Interviewer: The target is a bacterial ribbon-helix-helix protein CopG domain-containing protein, with this sequence: MPRANETQKAERLNRARDLLLHVDQLSDAVGQLARDCSISARQAYRYLEQAQRLKEPVPPSEAKLAFTVKLPLSLVRRVRTYAAAKGLSISEVVSRALLALLPRGRGRG

The starting minibinder is: SSESLAELRDRLELLEIAQGLLRAFLANAREYRAESEDGEEKRMFERIERMLKAALRQAATAIRETEEEIRAAENNS

The predicted pose of the binder on its target:
């Protein structure tokens, strides 16, 4: 089995991020994170300090969930029809559809 | 850049496909969350549900805007 240390670190950073959004006082966040993760207050403080610098959540590097998604037949048919008309794979149609949700005129600032 | 009527209709089809996918993903996430016995897994699905709901709001807006662009383009033809 792969080691869980990097997965634990990512989870702890994301919990620290969530605590920063919901707790008014940093000292309360340190205490809560230390209890939740069974780590020292010093280590909890380091995770919270790192979390303050994150722009985005840290994905778990080695943690994966396997689940099955069921799609309505009418949706599957629409995707296949679009794919055939454009000469695309199913995966490319799904990617294009989801990317179409991104805002068009938003700047990068 | 302006899009042609054909391009706008193509965009609308892609947006409707995306909306259908998001609805299916949201239903699936709710089902897995309800059946899960692991608290961390439940919190993960709660986050996924929040992201999917936000994406659905965005899809609805994009669909309305695209429909308006199509209507405007049809009125100018």
């Amino acid at each position: 089995m792969p080691r869980a240390n990097e997965t634990q670190k990512a989870e702890r950073l994301n919990r620290a991020r969530d605590l920063l959004l919901h707790v008014d006082q940093l000292s309360d966040a340190v205490g809560q994170l230390a209890r939740d993760c069974s780590i020292s207050a010093r280590q909890a403080y380091r995770y919270l300090e790192q979390a303050q610098r994150l722009k985005e959540p840290v994905p778990p590097s080695e943690a994966k969930l396997a689940f099955t998604v069921k799609l309505p037949l009418s949706l599957v048919r629409r995707v296949r029809t679009y794919a055939a008309a454009k000469g695309l794979s199913i995966s490319e149609v799904v990617s294009r559809a989801l990317l179409a949700l991104l805002p068009r005129g938003r700047g990068r600032g | 850049s302006s899009e042609s009527l054909a391009e706008l209709r193509d965009r609308l089809e892609l947006l409707e496909i995306a909306q259908g996918l998001l609805r299916a993903f949201l239903a699936n996430a709710r089902e897995y969350r309800a059946e899960s016995e692991d608290g961390e897994e439940k919190r993960m699905f709660e986050r996924i549900e929040r992201m999917l709901k936000a994406a659905l709001r965005q899809a609805a807006t994009a669909i309305r805007e695209t429909e308006e662009e199509i209507r405007a383009a049809e009125n100018n033809s």

Designer: Nothing here is measured in a lab: every structure and outcome is a computed prediction.

Interviewer: In the binder's first helix, E16 lies against target R78 and forms a salt bridge with it. Is the binder improved by E16A?

Designer: It appears not; predicted binding hardly changes, so the starting design remains the incumbent, the best so far. Alanine gives up the charge pair and only grazes R78, which suggests that this salt bridge contributes little.

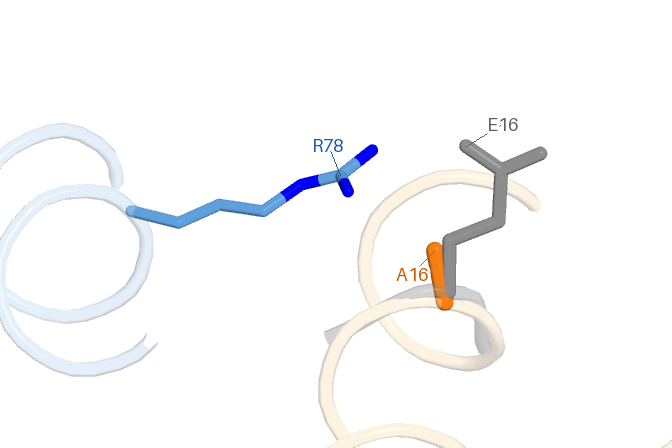
E16A beside target R78, with the old side chain gray, the new one orange and the target's residues blue. Here and below, any dashes link polar atoms that lie close in one sampled model; only those that persist from model to model count as bonds in the text.

Interviewer: E16I+Y32T changes that same partner of R78, plus first-helix Y32, which rests on target F67 and hydrogen-bonds to the backbone of target T68. Is this design a gain, a loss or neutral?

Designer: Neutral in the prediction, and the incumbent stays. Isoleucine still leans on R78, while threonine has no lasting contact with the target. Neither the acid nor the aromatic ring seems essential here.

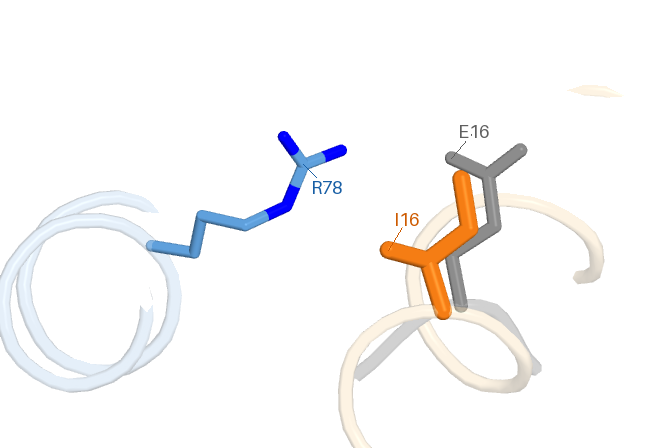
E16I with target R78.

Interviewer: Binder A24, in the first helix, brushes target K70, L71 and P72, while E69, in the second, makes a salt bridge to target R104. Does A24H+E69D undermine what the incumbent does well?

Designer: Yes, predicted binding worsens, and the pair is dropped. Histidine hydrogen-bonds to the K70 backbone and presses against L71 and P72, but the shorter aspartate loses R104. Binder N28 also loses target V69, and binder Y32 its bond to T68. The histidine may displace that target loop, though either swap could be responsible.

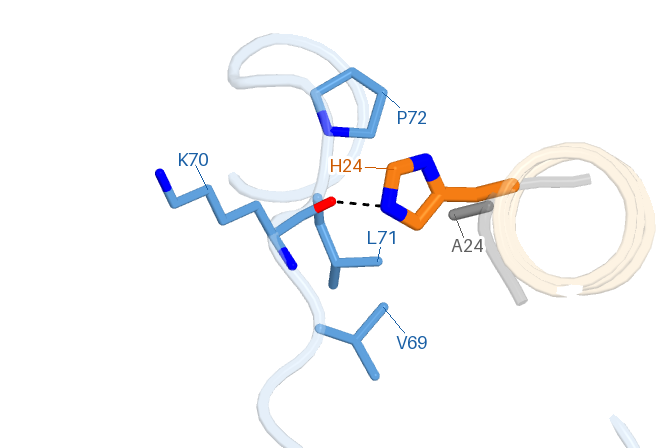
A24H with target V69, K70, L71 and P72.

Interviewer: Neither I48, in the binder's second helix, nor S77, at its tail, has a consistent target contact. Does I48M+S77Q make a weaker binder?

Designer: No, it is predicted to be stronger, and it becomes the incumbent. Neither new side chain touches the target consistently in this design, so the contacts don't explain the gain or say which swap supplies it.

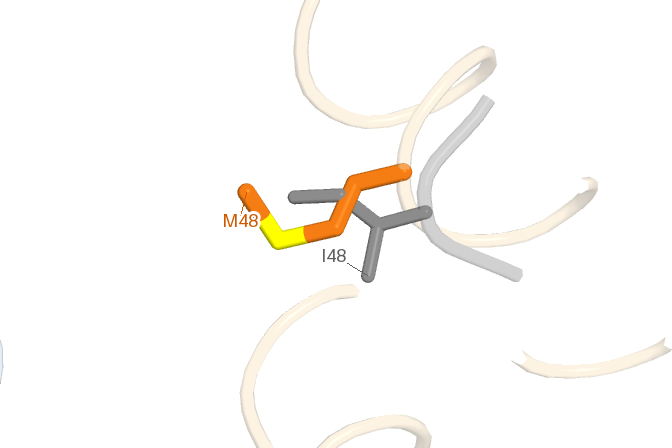
I48M, with no target residue near enough to draw.

Interviewer: Binder A24 now skims target V69, K70 and L71, and Y32 still meets target F67 and the T68 backbone. Does A24W+Y32Q reduce affinity?

Designer: Yes, predicted affinity falls sharply, so neither swap is kept. Tryptophan settles against V69 and L71, but glutamine has no stable partner. Binder F25 comes away from V69, and binder N28 from both F67 and V69. A plausible reading is that the large ring props the target loop away from the first helix, although this pair alone can't establish that.

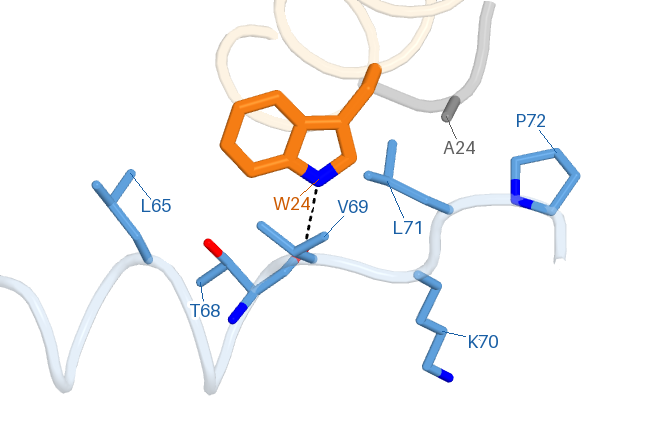
A24W with target L65 and T68 through P72.

Interviewer: E3, in the binder's opening loop, forms a salt bridge with target R104. Is the binder improved by E3M?

Designer: It appears not; computed binding is about the same, and E3 stays. Methionine cannot pair with the charge and finds no other steady contact. A salt bridge from a probably mobile chain end may be worth little.

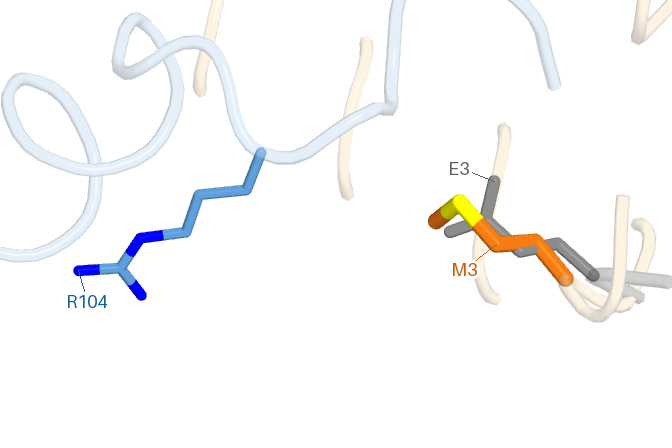
E3M with target R104.

Interviewer: Take Y32Q alone, replacing the binder tyrosine that meets target F67 and the T68 backbone. Gain, loss or neutral?

Designer: Neutral, as modelled, so the incumbent stands. Glutamine holds neither contact, and binder M44 slips off target L65, at no evident cost. That points to A24W, alone or in combination with Y32Q, as the source of the earlier large loss.

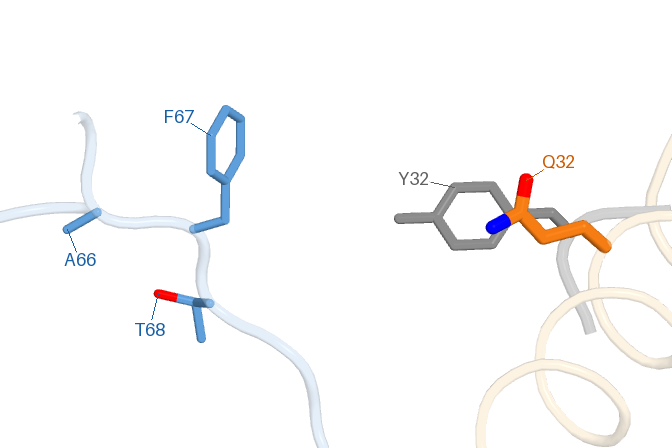
Y32Q with target A66, F67 and T68.

Interviewer: In the first helix, L21 nestles among target L71, L75 and V94, and E16 pairs with target R78. Does E16K+L21S undermine the incumbent?

Designer: Yes, predicted binding is far worse, and the design is set aside. The binder can't be placed on the target with confidence, so there are no new contacts to read. Small, polar serine probably leaves a hydrophobic patch unfilled, and lysine may repel R78. The tolerance of alanine and isoleucine at binder position 16 makes L21S the likelier cause, but neither of those reverses the charge.

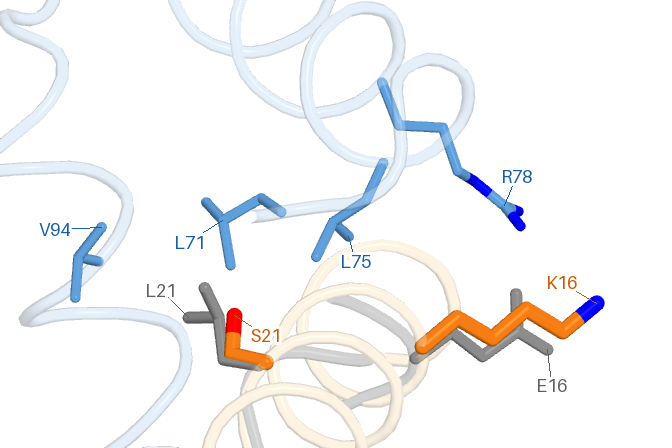
L21S and E16K with target L71, L75, R78 and V94.

Interviewer: Also in that helix, L14 sits against target Y82, R96 and A97, and L15 against target A100 and L101. Does L14M+L15W make a weaker binder?

Designer: Yes, much weaker in the prediction, so both leucines stay. The new residues keep the same partners, yet binder E3 and R11 lose target R104. Meanwhile binder L22 and F25 gain target L98, and binder A29 gains target F67. The helix may be shifting to accommodate the new shapes, so added contacts need not mean a better fit.

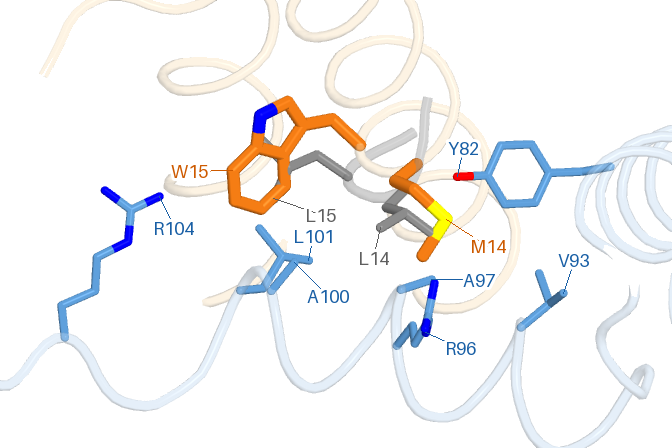
L14M and L15W with target Y82, V93, R96, A97, A100, L101 and R104.

Interviewer: E41, in the binder's second helix, has no regular partner on the target. Does E41I reduce affinity?

Designer: No, predicted affinity seems steady, and the incumbent is unchanged. Isoleucine finds no partner either, while binder M44 loses target L65. Extra hydrophobic surface presumably offers little when it has nothing to rest against.

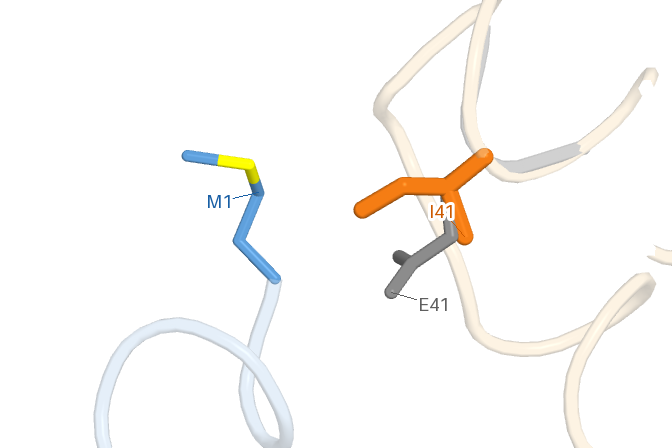
E41I with target M1, the old binder laid onto the new pose.

Interviewer: Further along the second helix, L52 has no sustained target contact, and Q58 hydrogen-bonds to the backbone of target L101. Is the binder improved by L52F+Q58I?

Designer: It appears so; predicted binding strengthens, and this is the new incumbent. Phenylalanine makes no sustained contact, and isoleucine trades the hydrogen bond for a light touch on L101. The contacts don't account for the gain. Better packing within the binder is possible, but neither swap can be credited separately.

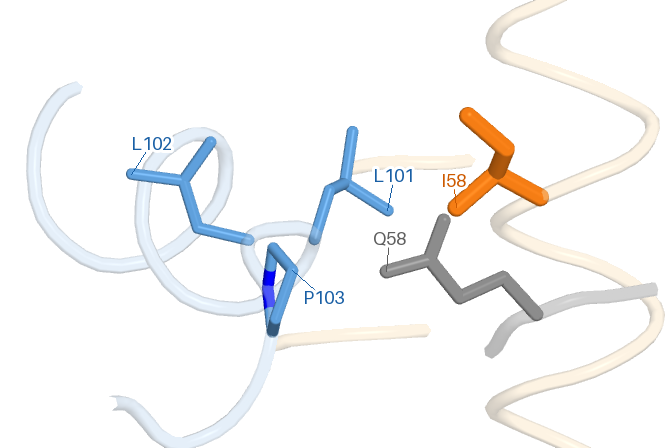
Q58I with target L101, L102 and P103.

Interviewer: D38, in the loop between the binder's helices, lies against target Q43. How would you label D38I: gain, loss or neutral?

Designer: Neutral by prediction, and it isn't carried forward. Isoleucine lets go of Q43, and binder E13 stops packing against target R78. The loop contact looks peripheral.

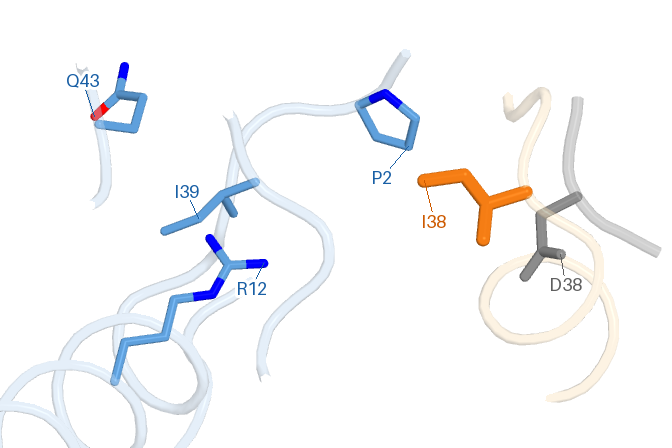
D38I with target P2, R12, I39 and Q43.

Interviewer: First-helix E13 touches target R78 and Y82, with a salt bridge to R78, and neighbouring L14 covers target Y82, R96 and A97. Does E13L+L14V undermine the incumbent's fit?

Designer: Yes, modelled binding suffers badly, and the incumbent stays. Leucine keeps only Y82, and valine loses R96. Binder E3 and R11 lose contacts with target R104, and R11 its hydrogen bond to the backbone of target A100. Binder L22 and F25 pick up target L98, and binder A59 picks up target L101. That suggests another shifted fit, caused by the missing charge, the shorter valine or both.

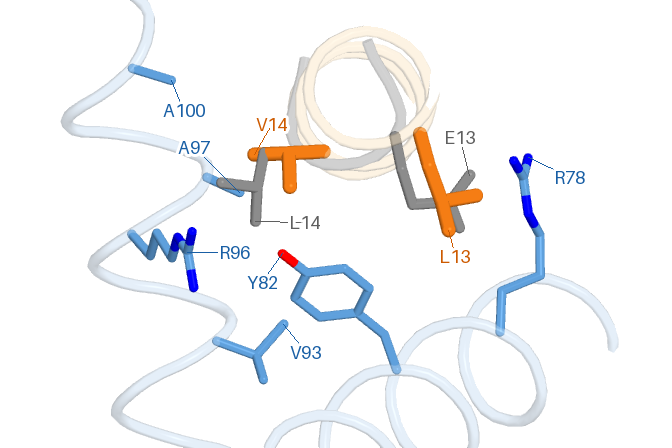
L14V and E13L with target R78, Y82, V93, R96, A97 and A100.

Interviewer: Back at the binder loop residue that meets target Q43, does D38S make a weaker binder?

Designer: No, expected binding is essentially unchanged, and D38 remains. Serine has no steady target contact, and binder L15 loses target L101. With both a hydrophobic and a small polar replacement tolerated, the Q43 contact seems dispensable.

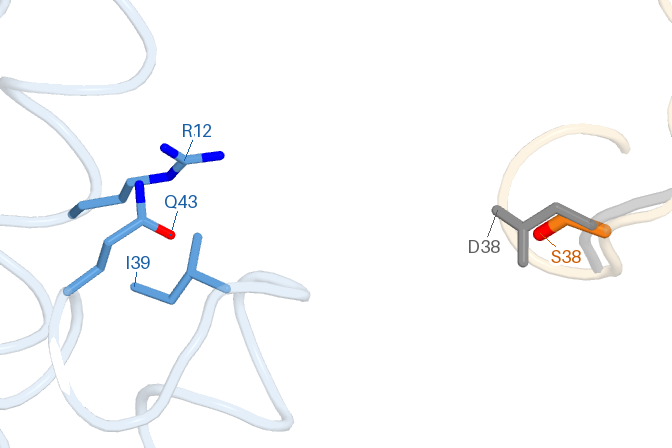
D38S with target R12, I39 and Q43.

Interviewer: I17, in the binder's first helix, fits among target R78, V79, Y82 and A97. Does I17V reduce affinity?

Designer: Yes, predicted affinity drops steeply, so isoleucine is retained. Valine keeps V79 and A97 and reaches target L75, but loses R78 and Y82, and binder E13 no longer packs against R78. Valine is just one carbon smaller, so this site probably depends on being snugly filled.

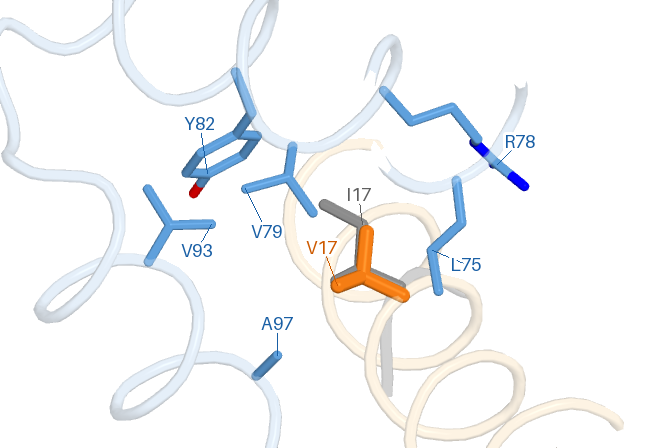
I17V with target L75, R78, V79, Y82, V93 and A97.

Interviewer: L14I+L15A replaces the binder leucine on target Y82, R96 and A97, and its neighbour on target A100 and L101. Gain, loss or neutral?

Designer: A large predicted loss, and the pair is discarded. Isoleucine misses R96, and alanine has no stable contact. Binder R11 loses its bond to A100 and binder E3 its bridge to target R104, while binder L22 and F25 again move onto target L98. Every design that changes L14 shows a similar rearrangement, hinting that leucine's shape sets how the helix sits, though each includes a second swap.

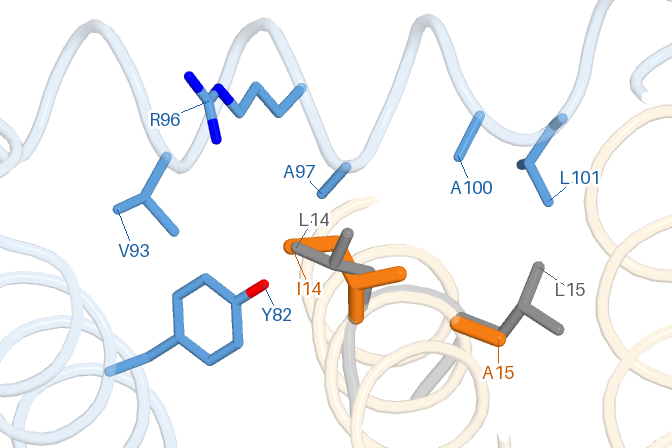
L14I and L15A with target Y82, V93, R96, A97, A100 and L101.

Interviewer: First-helix N28 rests on target F67 and V69 and hydrogen-bonds to the backbone of target T68. Does N28A undermine what the incumbent does there?

Designer: No, it builds on it: predicted binding improves, and this design takes over as incumbent. Alanine forfeits the hydrogen bond but keeps F67 and V69. Its methyl group likely suits those nonpolar neighbours, and alanine generally favors a helix more than asparagine does.

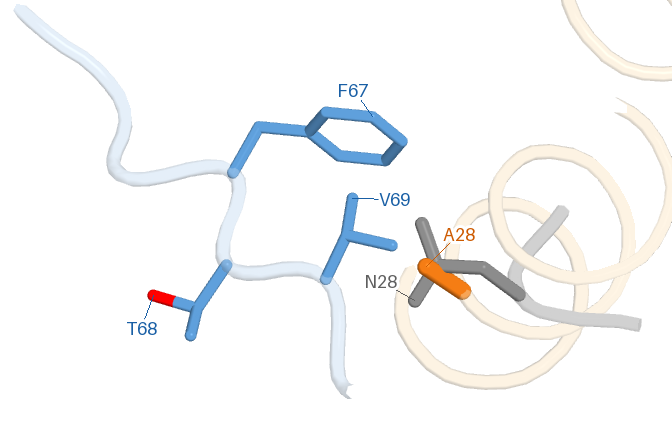
N28A with target F67, T68 and V69.

Interviewer: Binder A24 lightly touches target V69, K70 and L71, while Y32 now lies on target A66 and F67 and bonds to the T68 backbone. Does A24S+Y32Q make a weaker binder?

Designer: No, computed binding holds about level, and the incumbent stays. Serine grazes the same residues plus target P72 and L75. Glutamine this time lies against F67 and T68 and keeps the backbone bond, though binder F45 loses F67. Serine is probably small enough to fit where histidine and tryptophan would crowd the loop.

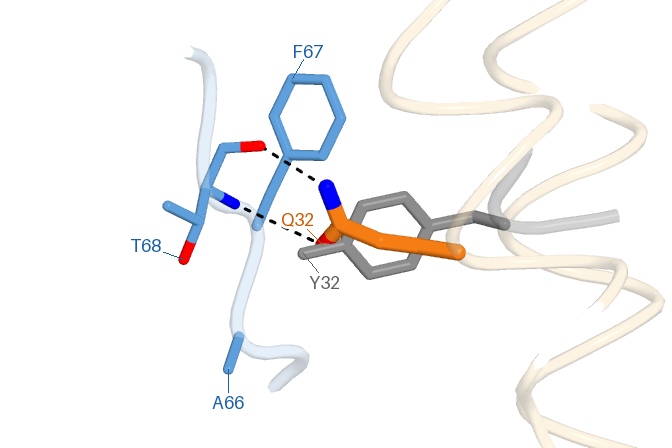
Y32Q with target A66, F67 and T68.

Interviewer: Which design is best overall?

Designer: The one carrying N28A+I48M+L52F+Q58I+S77Q. It is predicted to bind far better than the start, with a confidently modelled interface in which binder M48 now touches target F67. Its sequence is: SSESLAELRDRLELLEIAQGLLRAFLAAAREYRAESEDGEEKRMFERMERMFKAALRIAATAIRETEEEIRAAENNQ

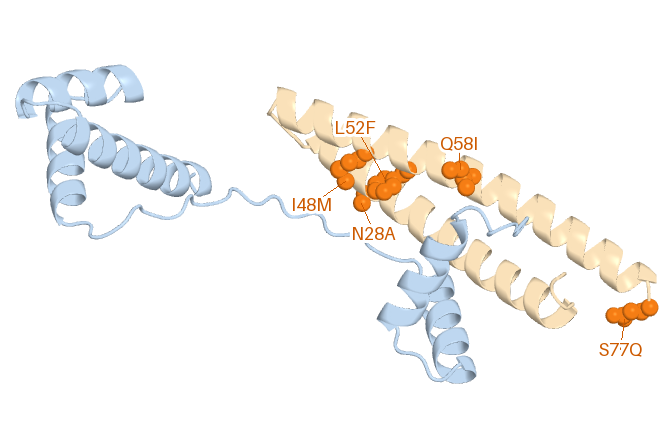
The final complex, with the target pale blue, the binder pale orange and side chains that differ from the start as orange spheres.

Interviewer: What does this target want from a binder?

Designer: The predictions favor a helix with a precisely fitted hydrophobic face. The clearest case is isoleucine at binder position 17, against target R78, V79, Y82 and A97. Paired swaps also support keeping binder L14 on target Y82, R96 and A97, L15 on target A100, and L21 among target L71, L75 and V94. Avoid shrinking or reshaping these, even conservatively.

Along the target loop from F67 to L71, the predictions favor small binder residues: alanine at 28, and alanine or serine at 24, where bulky rings are best avoided. In the second helix, binder M48, F52 and I58 accompany predicted gains, though their individual roles are unresolved.

Around that core, the best design keeps binder D10 paired with target K86, E13 with target R78, and R11 bonded to the backbone of target A100, none of them tested alone. Binder positions 3, 16, 32, 38 and 41 each tolerate replacement. Overall, the predictions favor preserving the close hydrophobic fit over collecting extra contacts around it.